User: A lysine on one helix of the target, an anti-sigma factor antagonist from Eubacteriales, sits between two glutamates and a tryptophan of a nanobody. Here are the sequences.

Target: MECEYQIKGTTLRIFLPQELDHHVSARLREEADLMVETHFIRTIIFDFSGTDWMDSSGIGVILGRYKNMKLSGGHVYAVHLNERMKKIFAMSGMEHLMEEE

Starting nanobody: QVQLQESGGGLVQPGGSLRLSCAASGSIISLLEVGWYRQPPGKQREWVATIMRGGGIYYADSVKGRFAISRDNAKNTVYLQMNDLKPEDTAVYYCNAEKGLSESWGQGTQVTVSS

Here is the predicted structure of the unmutated complex.
């Protein structure tokens, strides 16, 4: 299962797969970083509508994109989290990234 | 007001190791989200590693497996153990602490990896 990407203007929307594991996270990092570098992205939206599970690698890739975007004045949001994903975000200190659409 | 002081930078050969320290004052370190950032020559500052208040630890992919962040509450200090250093790790390394909306930066410590 792989991520799906949509770019509209300076916003990169990333549709995450059912499980955000080590393999998915490594590919996501490479692809997202390339898109940010080549398309002048100012906002990343992680869409969790299809996501039921993630491990520490998944948390790390989201947090890393947030920390780097913040340094350049950009933004990162997470949307459509189920209750399990919301709990993980809260325990990981990422609840401030959660937004409703 | 949280104040941060980095130390431990220096010149090291490729493959070598360094341990950076970030000593905090004005707050107890376990109440802070503490991270390391670096600014390579001629490039923008980039995130390296973070230790969360609850103890969760996260790394940038470029350093994962080579760097280790840790916290010593008794010394009110966060460390960055850097192993298997490469020329691309050359940068000024900054410590950052966050508590709610407040943010503090250290002055930085130079790490140079060169033959």
């Amino acid at each position: 299962m792989e991520c799906e990407y949509q770019i509209k203007g300076t916003t990169l929307r990333i549709f995450l797969p059912q499980e955000l594991d080590h393999h998915v996270s490594a590919r996501l990092r490479e692809e997202a970083d390339l898109m940010v570098e080549t398309h002048f992205i100012r906002t990343i939206i992680f869409d969790f509508s299809g996501t039921d599970w993630m491990d520490s690698s998944g948390i790390g890739v989201i947090l890393g994109r947030y920390k780097n975007m913040k340094l350049s004045g950009g933004h990162v949001y997470a949307v459509h989290l189920n209750e399990r994903m919301k709990k993980i975000f809260a325990m990981s200190g990422m609840e401030h990234l959660m937004e409703e659409e | 007001q949280v104040q941060l002081q980095e130390s431990g930078g220096g010149l090291v050969q490729p493959g070598g190791s360094l341990r950076l320290s970030c000593a905090a004052s004005g707050s107890i370190i376990s109440l802070l989200e503490v991270g390391w950032y670096r600014q390579p020559p001629g490039k923008q500052r980039e995130w390296v590693a973070t230790i969360m208040r609850g103890g969760g630890i996260y790394y940038a992919d470029s350093v994962k497996g080579r760097f280790a962040i840790s916290r010593d509450n008794a010394k009110n200090t966060v460390y960055l153990q850097m192993n298997d250093l490469k020329p691309e790790d050359t940068a000024v390394y900054y410590c950052n602490a966050e508590k709610g909306l407040s943010e503090s930066w250290g002055q930085g410590t130079q790490v140079t990896v060169s033959s």

How should I read the mutations?

Reply: That lysine is the target's K67. Mutations are always in the nanobody, numbered sequentially rather than by an antibody scheme, and the residues they touch are the target's. Every structure and binding outcome here is a computer prediction, not a measurement. Each step is compared with the reference, the best design so far.

User: What do M52F, G54N and E98D do together?

Reply: In CDR2, M52 rests against L63 and G54 has no steady partner, while E98 in CDR3 forms salt bridges with K67 and K70. The variant is predicted to bind worse and is dropped. Its placement is uncertain, so contacts cannot explain the loss.

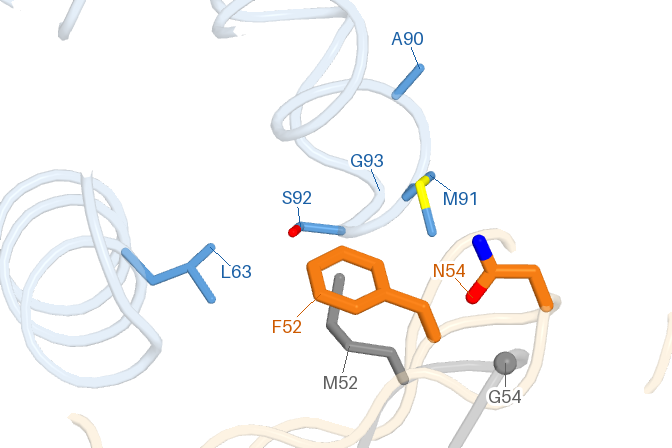
M52F and G54N near L63 and A90 to G93, with old side chains gray, new ones orange and target residues blue. These views use one predicted model apiece and draw its polar contacts as dashes; the text follows the consensus of the predictions, so the two can differ.

User: What about T50D, Y58D and E103R?

Reply: In CDR2, T50 grazes K67 and Y58 lies against I59 and L63; E103 in CDR3 pairs with K70. Predicted binding is far worse, with no reliable placement. An acid facing hydrophobic residues and an arginine facing a lysine are both plausible liabilities.

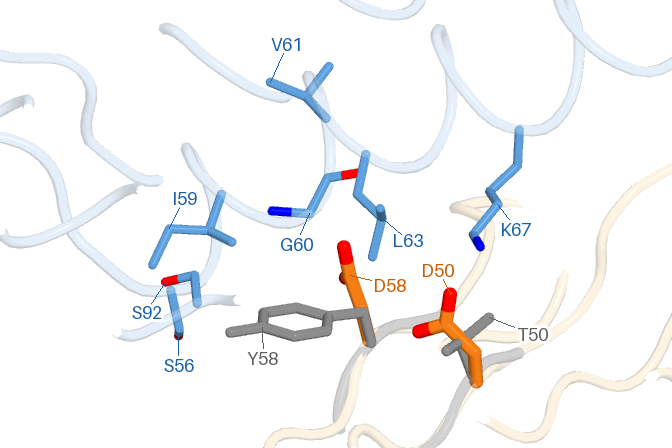
Y58D and T50D, overlaid on the earlier pose, near I59, L63 and K67.

User: And T50V, Y58M and E103Q?

Reply: These replace the same contacts with uncharged side chains. This variant too is predicted to bind far worse and finds no clear pose. Losing the ring or the salt bridge could be responsible.

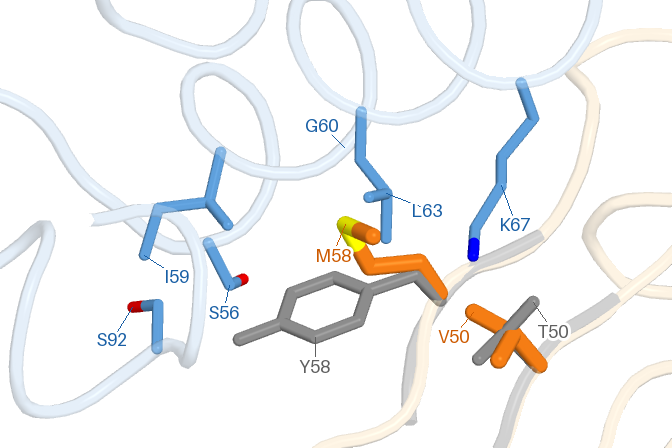
Y58M and T50V, overlaid on the earlier pose, near I59, L63 and K67.

User: How do E33D, Y58R and E103L fare?

Reply: E33 in CDR1 pairs with K67, Y58 covers I59 and L63, and E103 pairs with K70. Far worse binding is predicted, without a settled pose. Shortening one acid and removing another may weaken the hold on the lysines, though Y58 changes too.

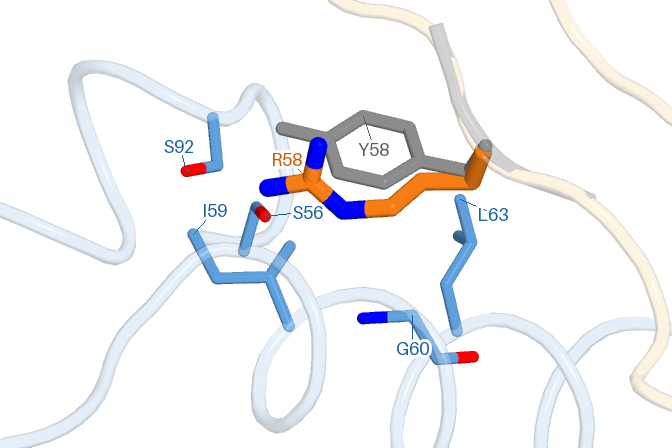
Y58R, overlaid on the earlier pose, near I59 and L63.

User: What does Y58V do alone?

Reply: It swaps the ring against I59 and L63 for a small, branched side chain. The prediction is far worse binding, and no dependable pose emerges. This isolates position 58: hydrophobicity alone seems insufficient, perhaps because valine lacks tyrosine's reach.

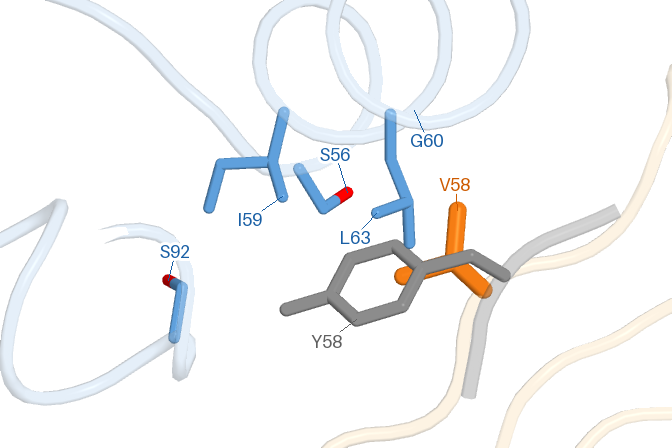
Y58V near I59 and L63.

User: And Y58W with E98T and E103D?

Reply: Y58 contacts the hydrophobic pair, E98 both lysines, and E103 just K70. The combination is predicted to bind far worse, its position unresolved. A bigger ring may fit poorly, but the altered acids could equally explain it.

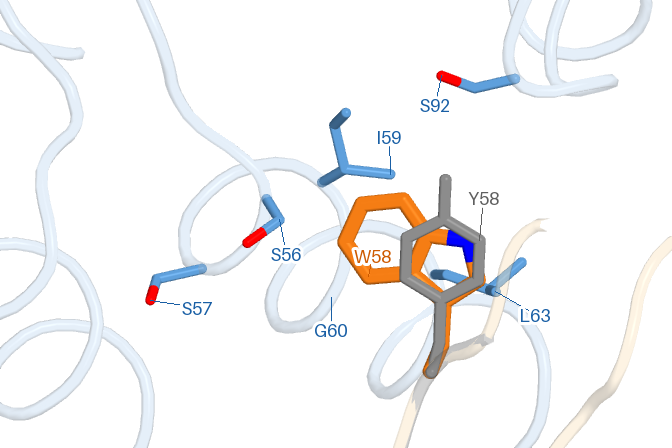
Y58W, overlaid on the earlier pose, near I59 and L63.

User: What happens with E33Y, T50V and Y58F?

Reply: E33 pairs with K67, T50 brushes it, and Y58 meets I59 and L63. Modelled binding is far worse, with no trustworthy pose. Phenylalanine keeps the ring, so the missing hydroxyl or the changes beside K67 may matter.

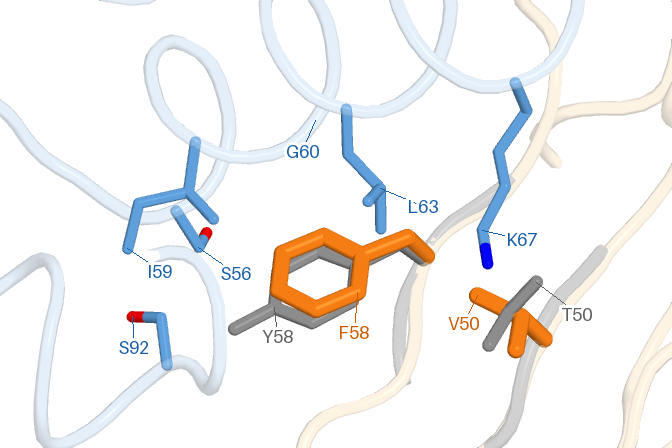
Y58F and T50V, overlaid on the earlier pose, near I59, L63 and K67.

User: How about E33K, Y58T and E103K?

Reply: The two glutamates pair with K67 and K70 respectively, flanking the contact Y58 makes with I59 and L63. The variant is expected to bind far worse and cannot be placed reliably. Lysines facing lysines probably repel, and the ring is gone too.

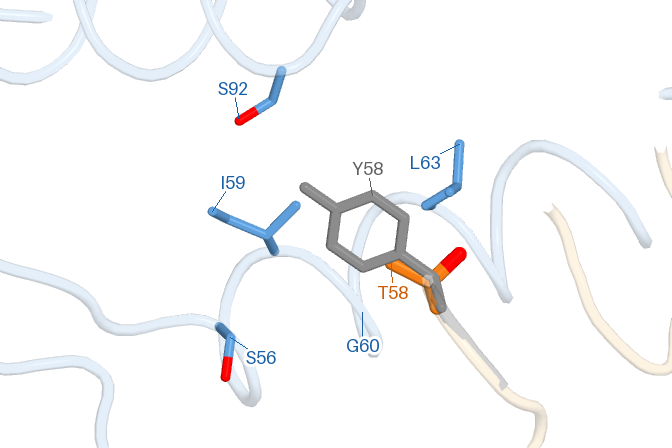
Y58T, overlaid on the earlier pose, near I59 and L63.

User: And Y58M, E98W and E103Y?

Reply: These replace the ring over I59 and L63 and both CDR3 acids that reach K70. Binding is again predicted to be far worse, with no clear pose. Aromatics may be poor substitutes for those charge pairs. The starting nanobody remains the reference.

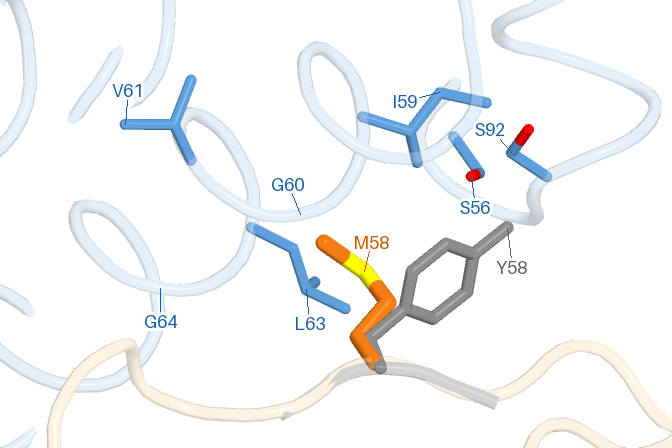
Y58M, overlaid on the earlier pose, near I59 and L63.

User: What do M52F, G56A and E98D do?

Reply: M52 touches L63, G56 in CDR2 has no steady contact, and E98 bridges K67 and K70. This variant is predicted to bind far better and becomes the reference.

The pose shifts. F52 nestles among L63, Y66, G93, M94 and H96, A56 skims M91 to G93, and D98 pairs with K70 only. The nanobody's L32 gains contact with H96, and its E33 lies against Y66 and hydrogen-bonds to it. In the framework, W47 loses G64 and N68, and W105 loses L71.

The ring plausibly fills a largely hydrophobic hollow. Yet M52F and E98D also appear in the first step, with G54N instead of G56A, so their value seems to depend on the surrounding loop.

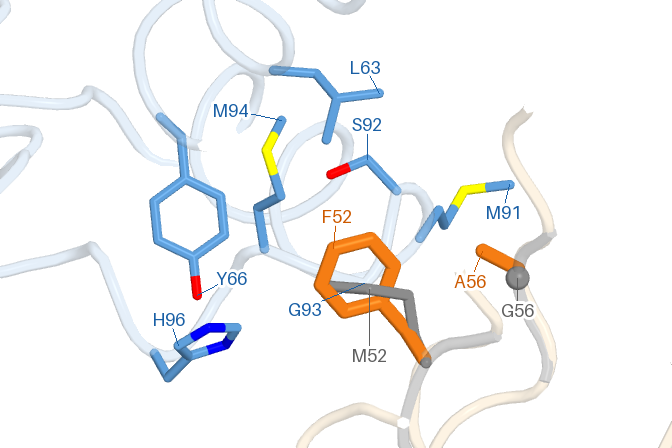
M52F and G56A, with the old binder overlaid on the new pose, near L63, Y66, M94 and H96.

User: What about L32D, E33S and V34M in CDR1?

Reply: L32 leans on H96, and V34 has no steady partner. E33 now hydrogen-bonds to Y66 and H96 and pairs with K67. Predicted binding is far worse, with no settled pose. Serine probably cannot sustain that network, though the other mutations may contribute.

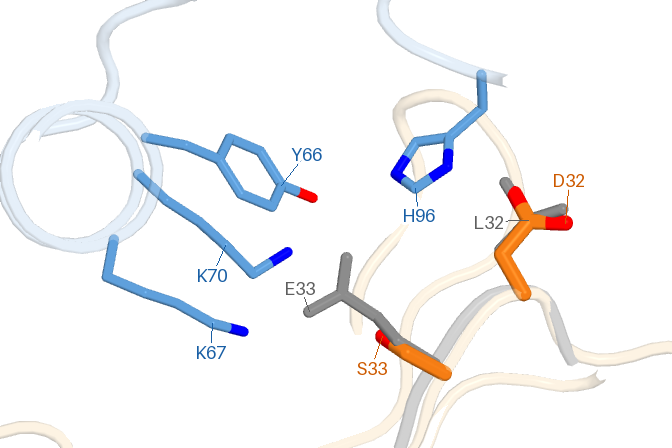
E33S and L32D, overlaid on the earlier pose, near Y66, K67 and H96.

User: And I29S, L32D and E103S?

Reply: I29 in CDR1 makes no steady contact, L32 touches H96, and E103 pairs with K70. The variant is predicted to bind better, and all three mutations enter the reference.

S29 stays clear of the target, D32 keeps H96, and S103 only brushes K70. That lysine gains a salt bridge from the nanobody's E33 and a hydrogen bond and packing from its framework Y37, which may more than replace E103. No single mutation can be credited, but L32D is tolerated here, pointing to E33S or V34M in the previous step.

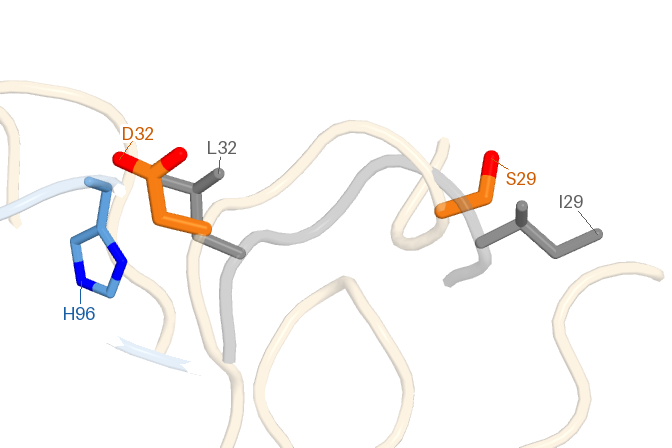
L32D and I29S, with the target's H96.

User: What does Y58K do alone?

Reply: Y58 now rests against L63 and S92 and hydrogen-bonds to the S92 backbone. With lysine, the design is predicted to bind far worse. K58 keeps only L63, and the nanobody's F52 loses L63, Y66 and M94. The tyrosine therefore seems both to grip the target and to help seat F52.

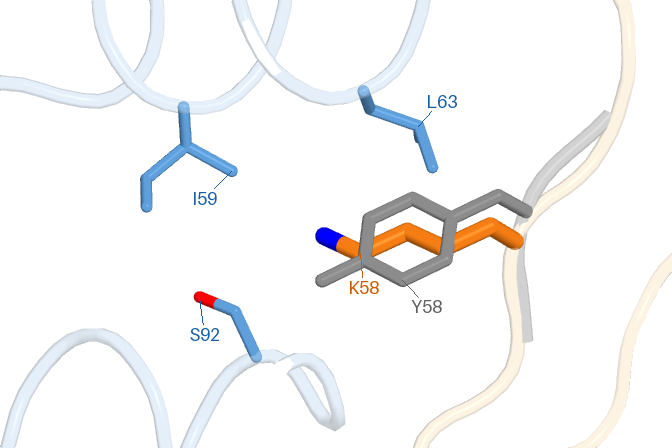
Y58K near I59, L63 and S92.

User: How do F52L, Y58S and S103G fare?

Reply: F52 occupies the hollow, Y58 holds L63 and S92, and S103 grazes K70. The prediction is far worse binding, with an uncertain pose. Removing both rings probably strips away much of the packing.

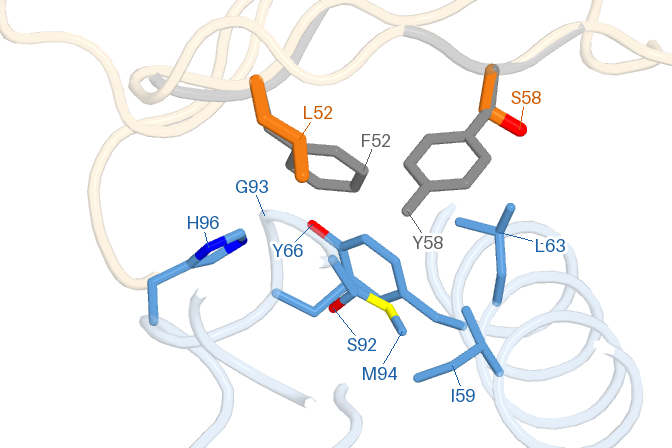
F52L and Y58S, overlaid on the earlier pose, near L63, Y66, S92 and M94.

User: And E33S, T50Q and F52L?

Reply: E33 links Y66, H96 and both lysines, T50 now lies against K67 and hydrogen-bonds to it, and F52 sits in the hollow. This variant is expected to bind far worse and has no dependable placement. Three well-connected residues change together, so their shares cannot be separated.

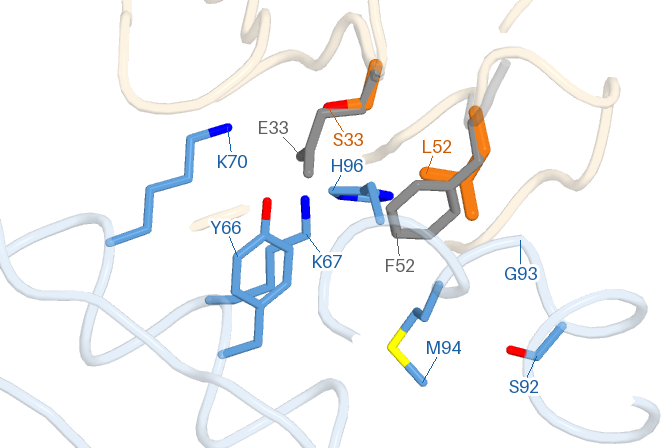
F52L and E33S, overlaid on the earlier pose, near Y66, K67, K70 and H96.

User: What about F52I, D98G and L101M?

Reply: F52 fills the hollow, D98 pairs with K70, and L101 in CDR3 lightly touches H75 and Y77 on the target's strands. Far worse binding is predicted, without a clear pose. Isoleucine may fit less well than a flat ring, and glycine offers no charge.

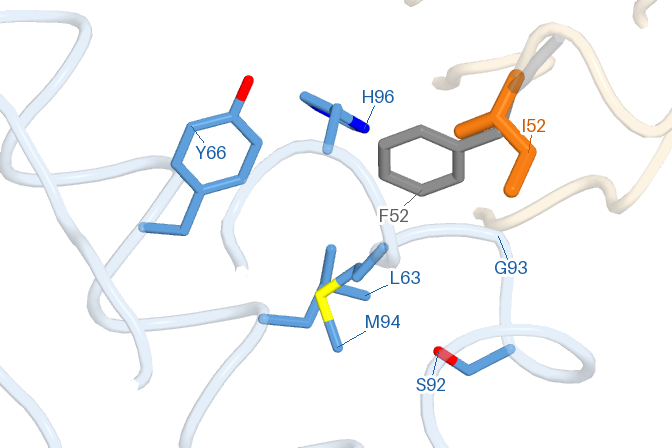
F52I, overlaid on the earlier pose, near L63, Y66, M94 and H96.

User: And T50N, L101F and S103R?

Reply: T50 hydrogen-bonds to K67, L101 skims H75 and Y77, and S103 brushes K70. The result is predicted to bind far worse, so the reference stands.

In a shifted pose, F101 settles against Y77 and R103 grazes K70 and G73 to H75, but N50 loses K67. The nanobody's E33 loses its bonds to K67 and H96, and its Y37 loses the hydrogen bond to K70. Peripheral packing apparently cannot offset a disrupted polar centre.

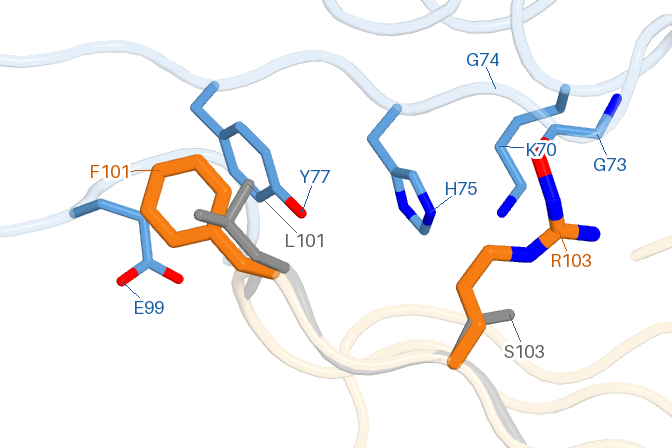
L101F and S103R, with the old binder overlaid on the new pose, near K70, H75 and Y77.

User: What does G54N do alone?

Reply: G54 has no steady contact with the target. With asparagine, the design is predicted to bind better, and the mutation is kept. N54 hydrogen-bonds to the backbone of A90 and M91, plausibly capping exposed carbonyls at the end of their helix. Since G54N also appears in the unfavorable first step, its benefit may require the shifted pose.

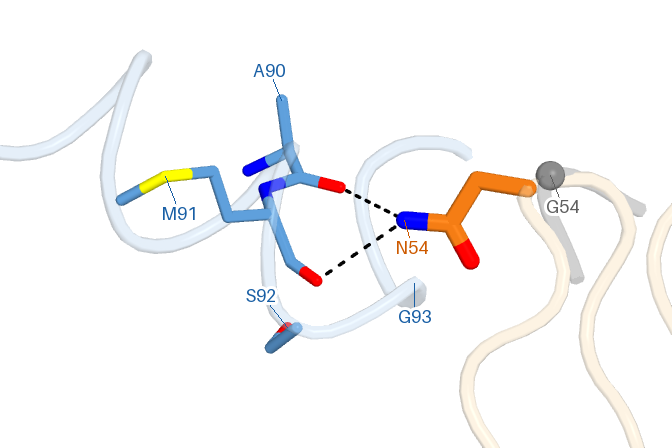
G54N near A90, M91, S92 and G93.

User: Which design is best overall?

Reply: This one, carrying I29S, L32D, M52F, G54N, G56A, E98D and E103S. It is predicted to bind far better than the start, with a confidently modelled interface.

Final nanobody: QVQLQESGGGLVQPGGSLRLSCAASGSISSLDEVGWYRQPPGKQREWVATIFRNGAIYYADSVKGRFAISRDNAKNTVYLQMNDLKPEDTAVYYCNADKGLSSSWGQGTQVTVSS

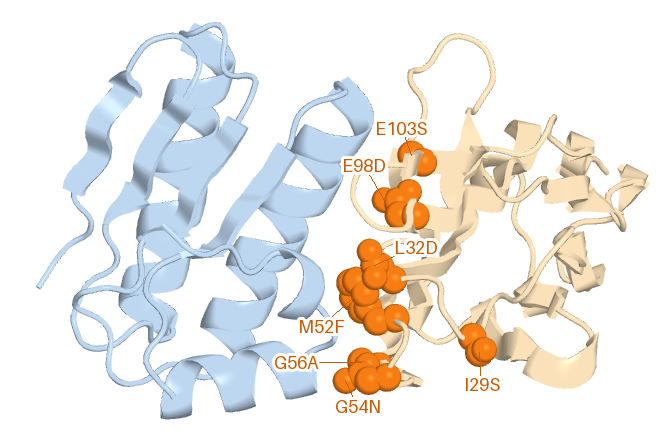
The final complex, with the target pale blue, the nanobody pale orange and the changed side chains as orange spheres.

User: So what does this target want from a binder?

Reply: The predictions favor two aromatic residues in CDR2: F52 in the hollow formed by the target's L63, Y66, G93, M94 and H96, and Y58 against L63 and S92. Beside them, the nanobody's N54 supplies hydrogen bonds to the target's backbone, with A56 nearby.

The target's K67 and K70 favor acids and hydrogen-bonding partners. The nanobody's E33 reaches both, T50 and W47 meet K67, and Y37, N96 and D98 hold K70, while Y37 and R45 cover the target's L71. Position 103 can do without its acid in this pose.

The predictions argue against replacing Y58, shown directly for valine and lysine. Less certainly, because those mutations come in groups, they also disfavor aliphatic replacements for F52, changing E33 or T50, and putting positive charges opposite the lysines.